# Side-chain swaps in a minibinder against a SiaC family protein

The target was the SiaC family regulatory phosphoprotein domain-containing protein from Microscilla.

Target sequence: MDDLRMKDKEGKSYILFNRHTNLFEIYGEDSEHITAFYQQVKDWLEAYIQVSHKPISVNLQFLQYHSSSYAALLQILQLFNDLYTNKKILIMINWFINCSDMKTMKDVKTIKSKVGVLPLNILKVDKA

Starting binder sequence: MEEEREKALEELEKELEELWRLNLRSAFRRLSYIYHPSHGRDDDDKAKYDRLEREIRKELRRNYEAAKKLYEERLEEELEEKEQ

Structure prediction before any mutation:
């Protein structure tokens, strides 16, 4: 199976799941359109677990996070939690947050409390 | 039972070490991208990167140890349920 490589139609958010390195990234200038990725991520991960059991690291980074994306990001993270539940694949998430963005920090902490057993690192940077 | 339990824990330890190496590499790959000169250079980007590298390494280690305990506890719970 191939890597998952997507960008939204505005070119503001991207998904790159590297099948060979197990480095998975969801990132961009803007989180607004992340909902559009859910079904392809779901379908790709369902195929992925048929051929891999190796640990996965996921990076999340947006220059601008929109609170309207909260539900979609939670749903995508639940897909990763399901990998552990169904196949015992170990996962760790790195979510990069600008240290000055207190509103995003609040949402990310709430998401972290809701995503089952997933370890989620909230990593503060000061450039974005 | 004891031998099978020990094998299961050893296998988990191997996967946890792989997770650690992968997560560390992943985080610093992204950090290097964030502070890459081609994305605009702030006057103090190098100092910020060096400080953040140290701080993020400590944070990753702390969180890895917490995740390791979590995954080990869940495996032990599963093994106890099988022993019923």
């Amino acid at each position: 199976m191939d890597d998952l490589r997507m960008k939204d139609k505005e070119g503001k958010s991207y998904i790159l799941f590297n099948r060979h390195t197990n480095l998975f990234e969801i990132y961009g200038e803007d989180s607004e359109h992340i909902t559009a990725f859910y079904q392809q991520v779901k379908d790709w991960l369902e195929a992925y677990i048929q051929v891999s059991h190796k640990p996965i690291s996921v990076n999340l980074q947006f220059l601008q996070y929109h609170s309207s994306s909260y539900a979609a990001l939670l749903q995508i993270l639940q897909l990763f939690n399901d990998l552990y539940t169904n196949k015992k694949i170990l996962i760790m998430i790195n979510w990069f947050i600008n240290c000055s963005d207190m509103k995003t920090m609040k949402d990310v902490k709430t998401i972290k409390s809701k995503v089952g057993v997933l370890p989620l690192n909230i990593l503060k940077v000061d450039k974005a | 039972m004891e031998e099978e339990r020990e094998k299961a824990l050893e296998e988990l330890e191997k996967e946890l070490e792989e997770l650690w190496r992968l997560n560390l590499r992943s985080a610093f790959r992204r950090l290097s991208y964030i502070y890459h000169p081609s994305h605009g250079r702030d006057d103090d980007d190098k100092a910020k990167y060096d400080r953040l590298e140290r701080e993020i390494r400590k944070e990753l280690r702390r969180n890895y140890e917490a995740a390791k305990k979590l995954y080990e506890e869940r495996l032990e719970e599963e093994l106890e349920e099988k022993e019923q």

All structures and binding outcomes below were computed predictions, not laboratory measurements.

1. The first step was Leu22Ile + Tyr64Gln. Binder Leu22, in helix 1, lay against target Asn22, Leu23, Ile56 and Ser57, while Tyr64, in helix 2, grazed target Met92. The mutant was predicted to bind less avidly than the starting design, which remained the incumbent, the best design so far. Gln64 rested on target Met92, but Ile22 kept only target Ser57, suggesting that a chain branching nearer the backbone covered this patch poorly.

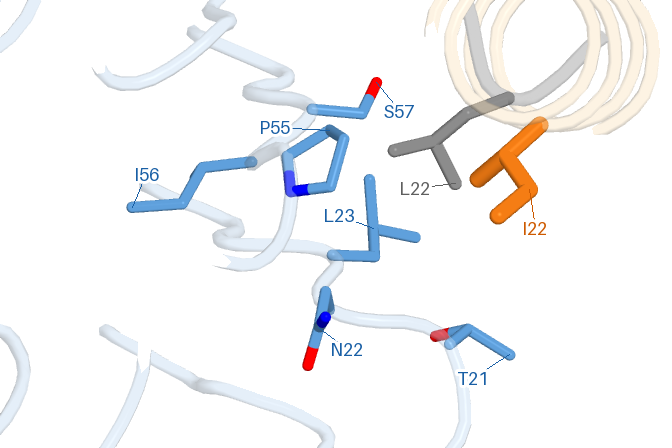
Leu22Ile near target Asn22, Leu23, Ile56 and Ser57, with the old side chain gray, the new one orange and target residues blue. Only one of the repeated predictions is pictured each time, with dashes for its possible hydrogen bonds; the description keeps to bonds found in a majority of the models.

2. Asn23Gln + Glu59Met lengthened a helix 1 amide that hydrogen-bonded to target Ser57, Asn94 and Asn121, and replaced a helix 2 glutamate touching target Leu123. The predicted consequence was greatly weakened binding. Gln23 lost the bond to target Asn121 and gained one to the Met92 backbone, while Met59 touched target Asn121 and Leu123. The longer amide may have fitted poorly against the target's strands, although neither swap was tested alone.

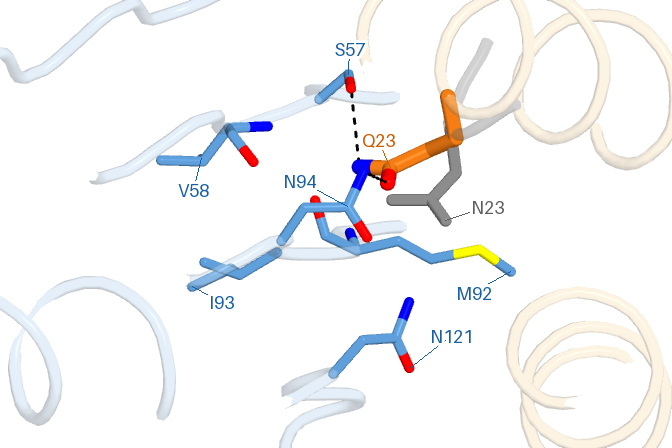
Asn23Gln beside target Ser57, Met92, Asn94 and Asn121.

3. Arg25Met + Ala27Trp altered helix 1, where Arg25 had no steady partner and Ala27 only brushed target Asn59, Asn94, Phe96 and Leu123. Modelled association was strongly disfavored relative to the incumbent. Met25 remained free and Trp27 met target Phe96, but binder Leu22 lost target Asn22, Ile56 and Ser57. The bulky indole probably disturbed the seating of the helix.

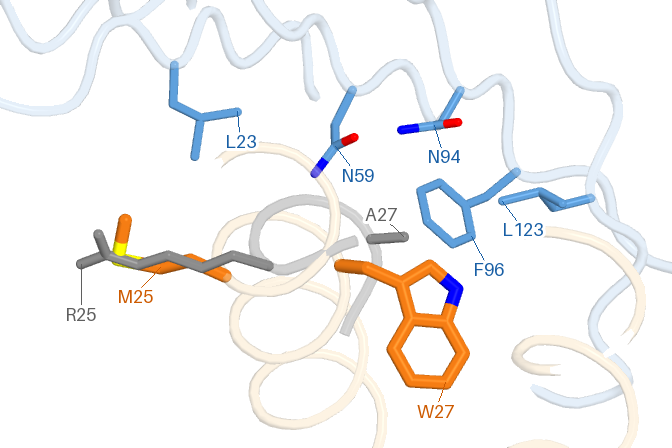
Arg25Met + Ala27Trp with target Asn59, Asn94, Phe96 and Leu123.

4. Ile34Ser + Arg74Leu replaced a helix 1 isoleucine resting on target Gln61 and Phe96 and a helix 2 arginine lying against target Tyr84 and Val117. After these swaps, predicted affinity was much lower. Leu74 retained both partners, whereas Ser34 merely grazed target Val125, and binder Arg30 lost its hydrogen bond to target Gln61. Loss of nonpolar packing at position 34 was the likelier cause.

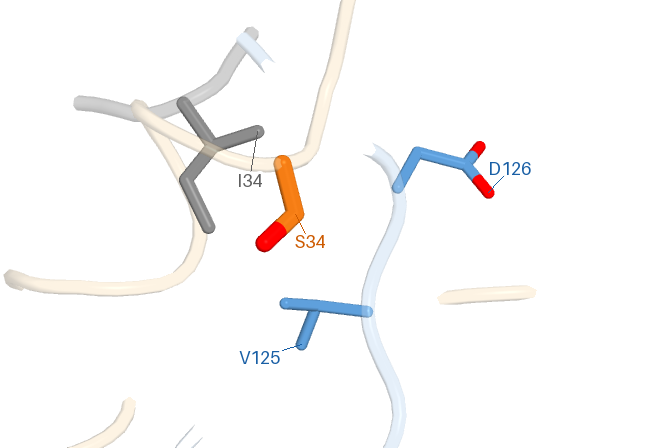
Ile34Ser near target Val125 and Asp126, with the old binder laid onto the new pose.

5. Leu16Val + Asn23Ala shortened two helix 1 residues: a leucine touching target Leu90 and the asparagine bonded to target Ser57, Asn94 and Asn121. The mutant was expected to bind less avidly than the incumbent. Val16 still reached target Leu90, and Ala23 touched target Met92 and bonded to Asn94 through its own backbone. Thinner cover of target Leu90, which binder Leu12 also left, may have mattered; the missing amide was not necessarily responsible.

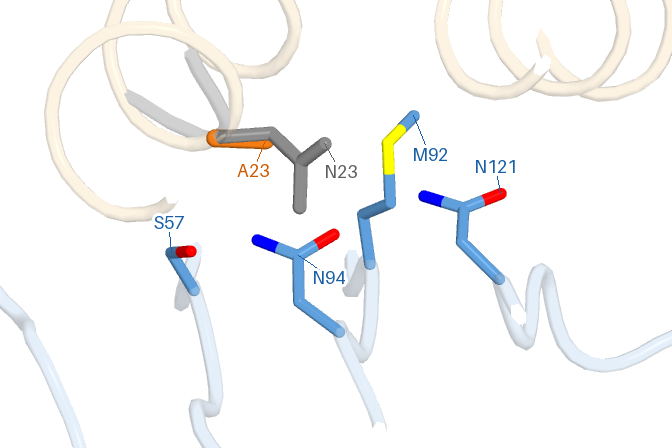
Asn23Ala among target Ser57, Met92, Asn94 and Asn121.

6. Leu22Glu + Leu60Tyr changed the leucine covering target Asn22, Leu23, Ile56 and Ser57 and a helix 2 leucine contacting target Asn121 and Leu123. The computed consequence was sharply weakened binding. The binder shifted, leaving Glu22 without a lasting contact, while Tyr60 touched target Met92 and Asn121 and hydrogen-bonded to Asn94. A carboxylate probably suited the partly nonpolar patch badly, though the larger ring at position 60 could also have moved the binder.

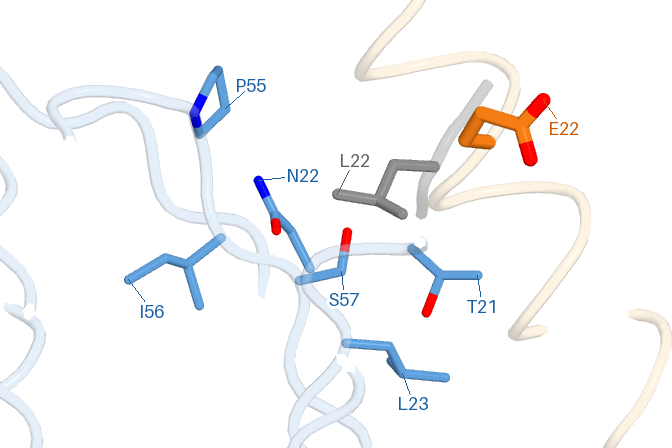
Leu22Glu beside target Asn22, Leu23, Ile56 and Ser57.

7. Ala27Met + Leu60Ile replaced the alanine lying just within reach of target Phe96 and its neighbors, and the leucine on target Asn121 and Leu123. Predicted association was on par with the incumbent, which was retained. Ile60 kept both partners, and Met27 settled against target Phe96. Flexible methionine apparently found room where rigid tryptophan had not, without a net benefit from the pair.

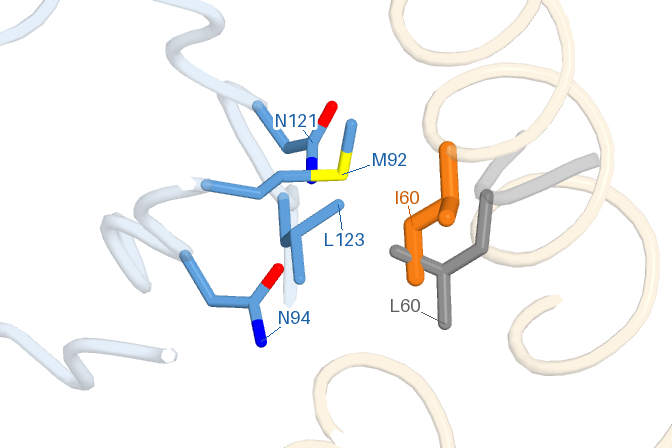
Leu60Ile with target Met92, Asn94, Asn121 and Leu123.

8. Leu16Ala + Tyr71Ile changed two residues that contacted target Leu90. Tyr71, in helix 2, also touched target Tyr84 and Pro119 and hydrogen-bonded to the Ile91 backbone. Afterward, computed affinity was lower. Ala16 scarcely reached target Leu90, which was also the only partner left to Ile71. Reduced packing around this hydrophobic residue was a plausible cause, but the share of each swap was unresolved.

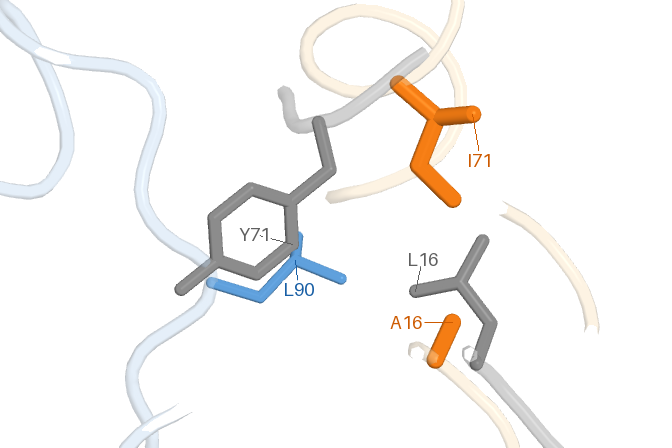
Leu16Ala + Tyr71Ile around target Leu90, with the old binder laid onto the new pose.

9. Arg51Trp + Leu70Arg altered helix 2, where Arg51 formed a salt bridge with target Asp126 and Leu70 touched target Val117. The mutant was predicted to bind about as well as the incumbent and was not adopted. Trp51 found no steady partner, while Arg70 still lay on target Val117, presumably through its methylene groups. The lost salt bridge seemed dispensable in this setting.

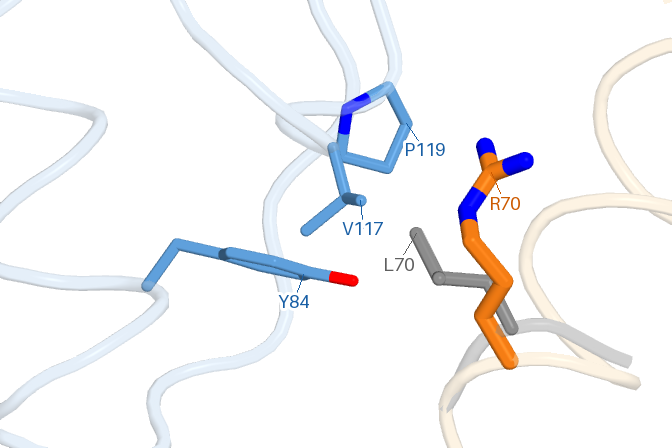
Leu70Arg near target Tyr84, Val117 and Pro119.

10. Leu52Arg + Leu70Tyr replaced helix 2 leucines that touched target Val125 and Val117, respectively. The predicted consequence was strengthened binding, and this design became the incumbent. Arg52 kept target Val125, reached Cys99 and formed a salt bridge with Asp126, while Tyr70 spanned target Tyr84 and Val117. Both the complementary charge and the broader aromatic surface could have helped, and their effects were not separated.

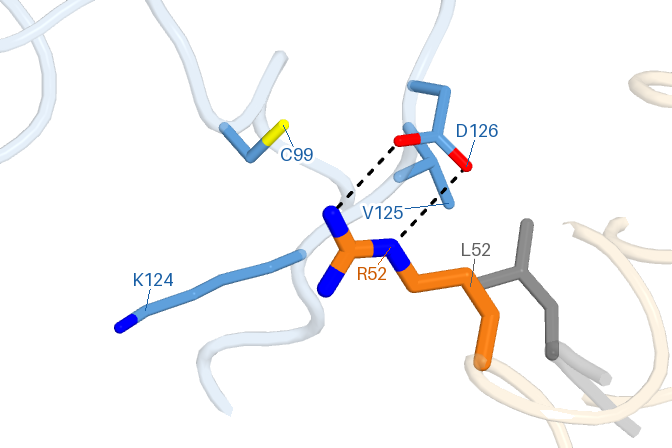
Leu52Arg beside target Cys99, Lys124, Val125 and Asp126.

11. Leu22Tyr + Ile56Val enlarged the leucine on target Asn22, Leu23, Ile56 and Ser57 and trimmed the binder's own Ile56, a helix 2 residue touching target Leu123. Modelled association was disfavored relative to the new incumbent. The binder moved, with Tyr22 contacting only target Thr21 and Val56 meeting target Val125. A third replacement had thus left most or all of the original patch, suggesting that leucine's shape mattered at position 22.

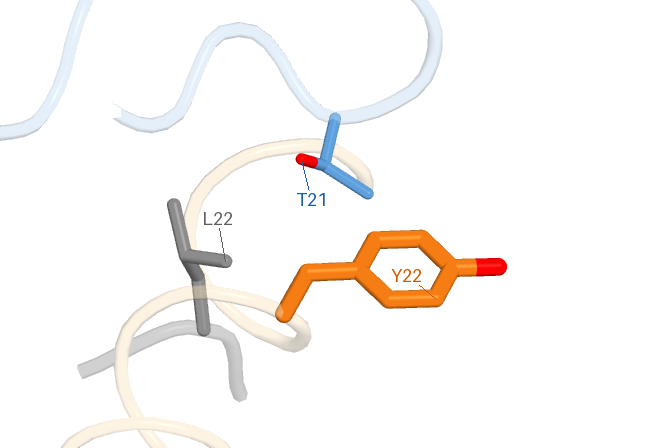
Leu22Tyr near target Thr21, with the old binder laid onto the new pose.

12. Arg41Phe + Glu59Asn changed a loop arginine with no steady contact and a glutamate that now formed a salt bridge with target Lys112 and touched Asn121 and Leu123. Predicted affinity afterward was essentially the same, so the incumbent stayed. Phe41 met target Lys127, while Asn59 kept target Leu123 and hydrogen-bonded to the Ile122 backbone. Either these contacts offset the lost bridge or the bridge had contributed little.

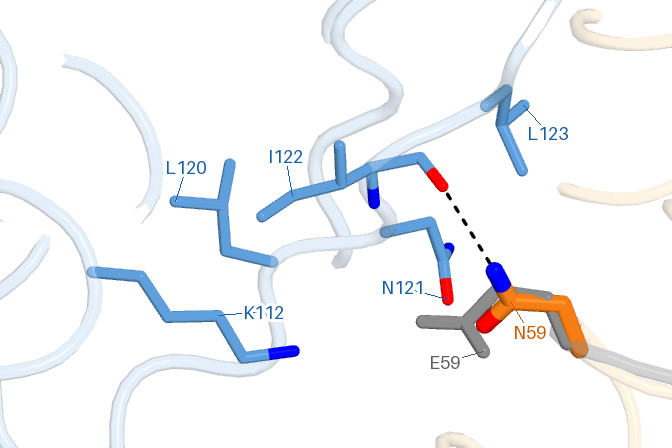
Glu59Asn with target Lys112, Asn121, Ile122 and Leu123.

13. Ile56Thr + Tyr71Leu replaced the isoleucine on target Leu123 and a tyrosine that now contacted target Tyr84, Lys88 and Leu90 and bonded to the Tyr84 backbone. The mutant was expected to bind more avidly than the incumbent and took its place. Thr56 kept target Leu123, Leu71 kept target Tyr84 and Leu90, and binder Glu15 gained contact with that leucine. Leu71 may have fitted this nonpolar surface more comfortably, but the contacts neither explained the gain clearly nor assigned it to one swap.

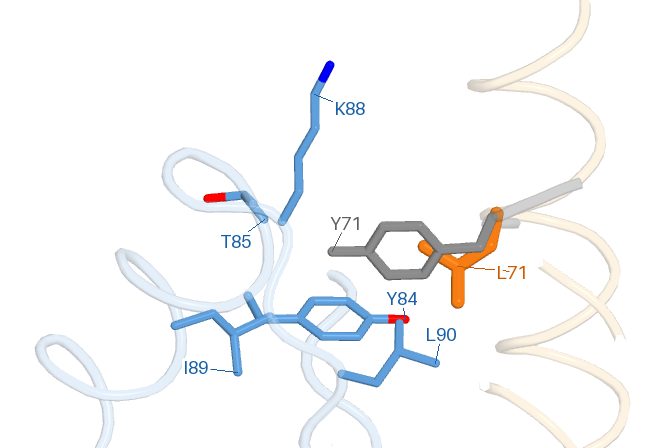
Tyr71Leu among target Tyr84, Lys88 and Leu90.

14. Asn23Phe + Tyr70Met removed the amide bonded to target Ser57, Asn94, Asn121 and the Met92 backbone, along with the ring on target Tyr84 and Val117. The computed consequence was far weaker binding. Phe23 lay against target Ser57, Ile91 and Met92 without hydrogen bonds, Met70 kept only target Val117, and binder Ser26 lost a bond to target Asn59. A large nonpolar ring probably crowded the polar site, though reduced packing at position 70 may have contributed.

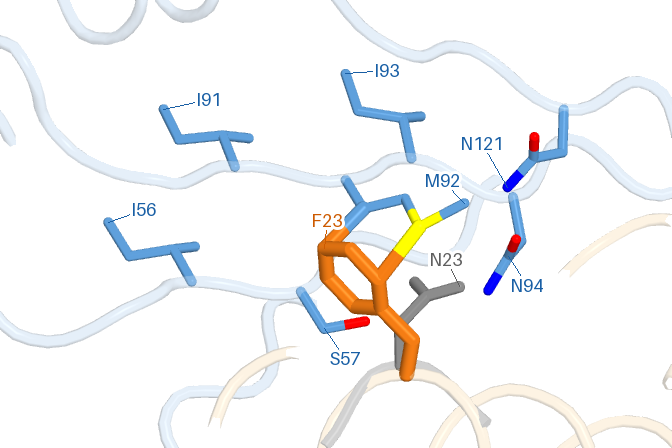
Asn23Phe beside target Ser57, Ile91, Met92, Asn94 and Asn121.

15. Asn23Ala + Glu59Thr removed the same hydrogen-bonding amide and the glutamate that paired with target Lys112 and lay along Asn121, Ile122 and Leu123. Predicted association was on par with the incumbent, which stayed. Ala23 touched target Met92 and made a backbone bond to Asn94, while Thr59 retained target Asn121 and Leu123. Position 23 apparently tolerated shrinking better than enlargement. This cast suspicion on Leu16Val in step 5, although the backgrounds differed.

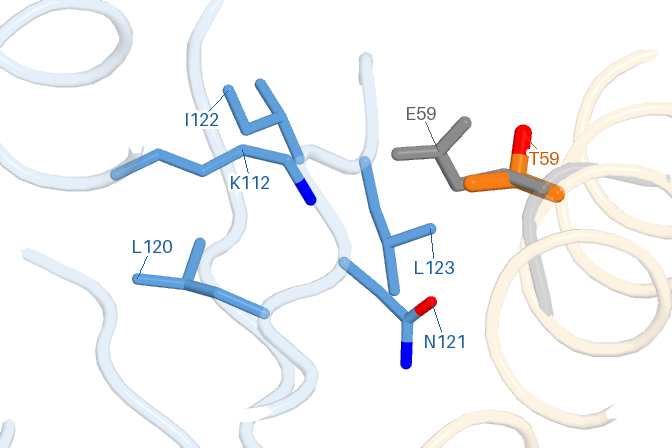
Glu59Thr near target Lys112, Asn121, Ile122 and Leu123.

16. Lys48Gln + Asn63Thr altered helix 2, where Lys48 grazed target Asp126 and Asn63 hydrogen-bonded to target Lys112, Asn121 and the Leu120 backbone. After the swaps, modelled affinity was about the same, and neither was kept. Gln48 rested on target Asp126, while Thr63 retained the bond to target Asn121 and packed against it, Met92 and Pro119. Added packing may have balanced the lost polar contacts.

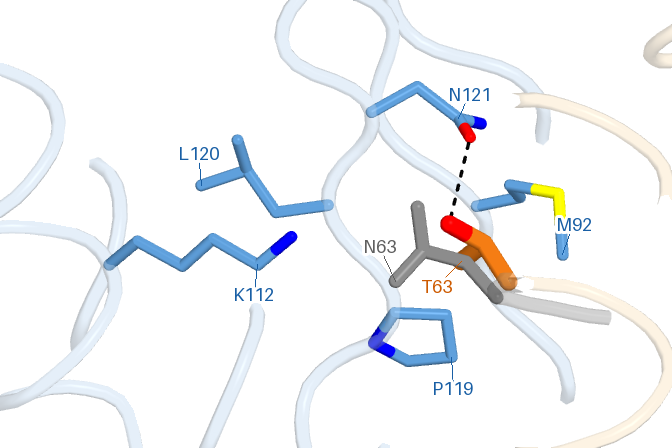
Asn63Thr with target Met92, Lys112, Pro119, Leu120 and Asn121.

17. Glu6Arg + Asn63Thr combined the same swap of the hydrogen-bonding asparagine with a charge reversal at a helix 1 position lacking steady target contact. The mutant was predicted to bind much as the incumbent did and was set aside. Arg6 stayed free, and Thr63 repeated its contacts. With its companion outside the interface, threonine appeared to be roughly neutral by itself.

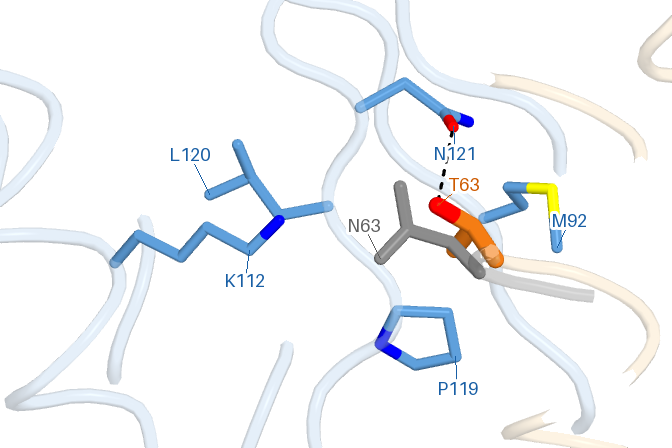
Asn63Thr beside target Met92, Lys112, Pro119 and Asn121.

18. Ser26Ala + Asn63Thr again replaced that asparagine, and removed a helix 1 hydroxyl that bonded to target Ser57 and Asn59. The predicted consequence was preserved binding, and the incumbent stood. Ala26 kept its backbone bond to target Asn59 and touched target Leu23, while Thr63 behaved as before. The hydroxyl seemed unnecessary, perhaps because a small side chain still let the backbone approach closely.

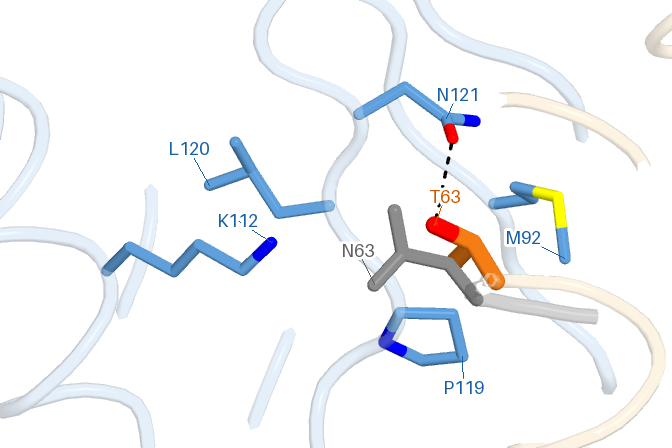
Asn63Thr near target Met92, Pro119, Leu120 and Asn121.

The best design carried Leu52Arg + Ile56Thr + Leu70Tyr + Tyr71Leu, from steps 10 and 13. It was predicted to bind better than the starting design, with a confidently modelled interface.

Final binder sequence: MEEEREKALEELEKELEELWRLNLRSAFRRLSYIYHPSHGRDDDDKAKYDRRERETRKELRRNYEAAKKYLEERLEEELEEKEQ

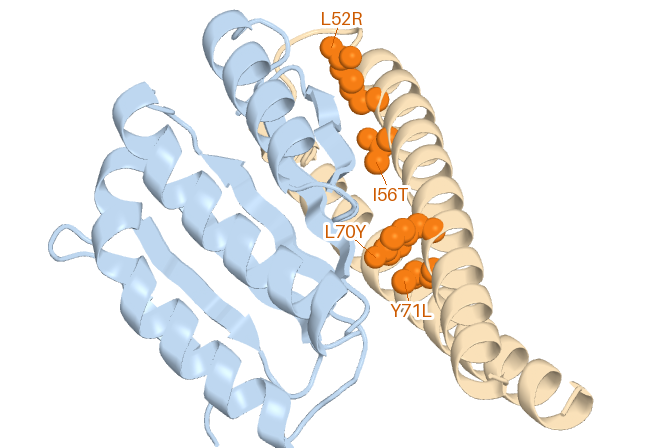
The final complex, with the target pale blue, the binder pale orange and side chains that differ from the start as orange spheres.

On binder helix 1, the predictions favored well-fitted nonpolar side chains: Leu16 and Leu19 against target Leu90, Leu22 against target Leu23 and Ile56, and Ile34 against target Phe96. Between them, they favored compact residues facing the target's polar strand surface, with asparagine or alanine at 23 and serine or alanine at 26. On helix 2, they favored Arg52 near target Asp126 together with Tyr70 across target Tyr84 and Val117, and Thr56 on target Leu123 together with Leu71 on target Tyr84 and Leu90. Leucine or isoleucine served at binder position 60, while individual polar contacts at 51, 59 and 63 appeared replaceable.

The predictions disfavored designs that replaced binder Leu22, enlarged residue 23, put tryptophan at 27, shortened Leu16 or reduced Ile34 to serine, although each of these warnings was inferred from paired swaps. Overall, they favored preserving the close fit of helix 1 and seeking gains along helix 2.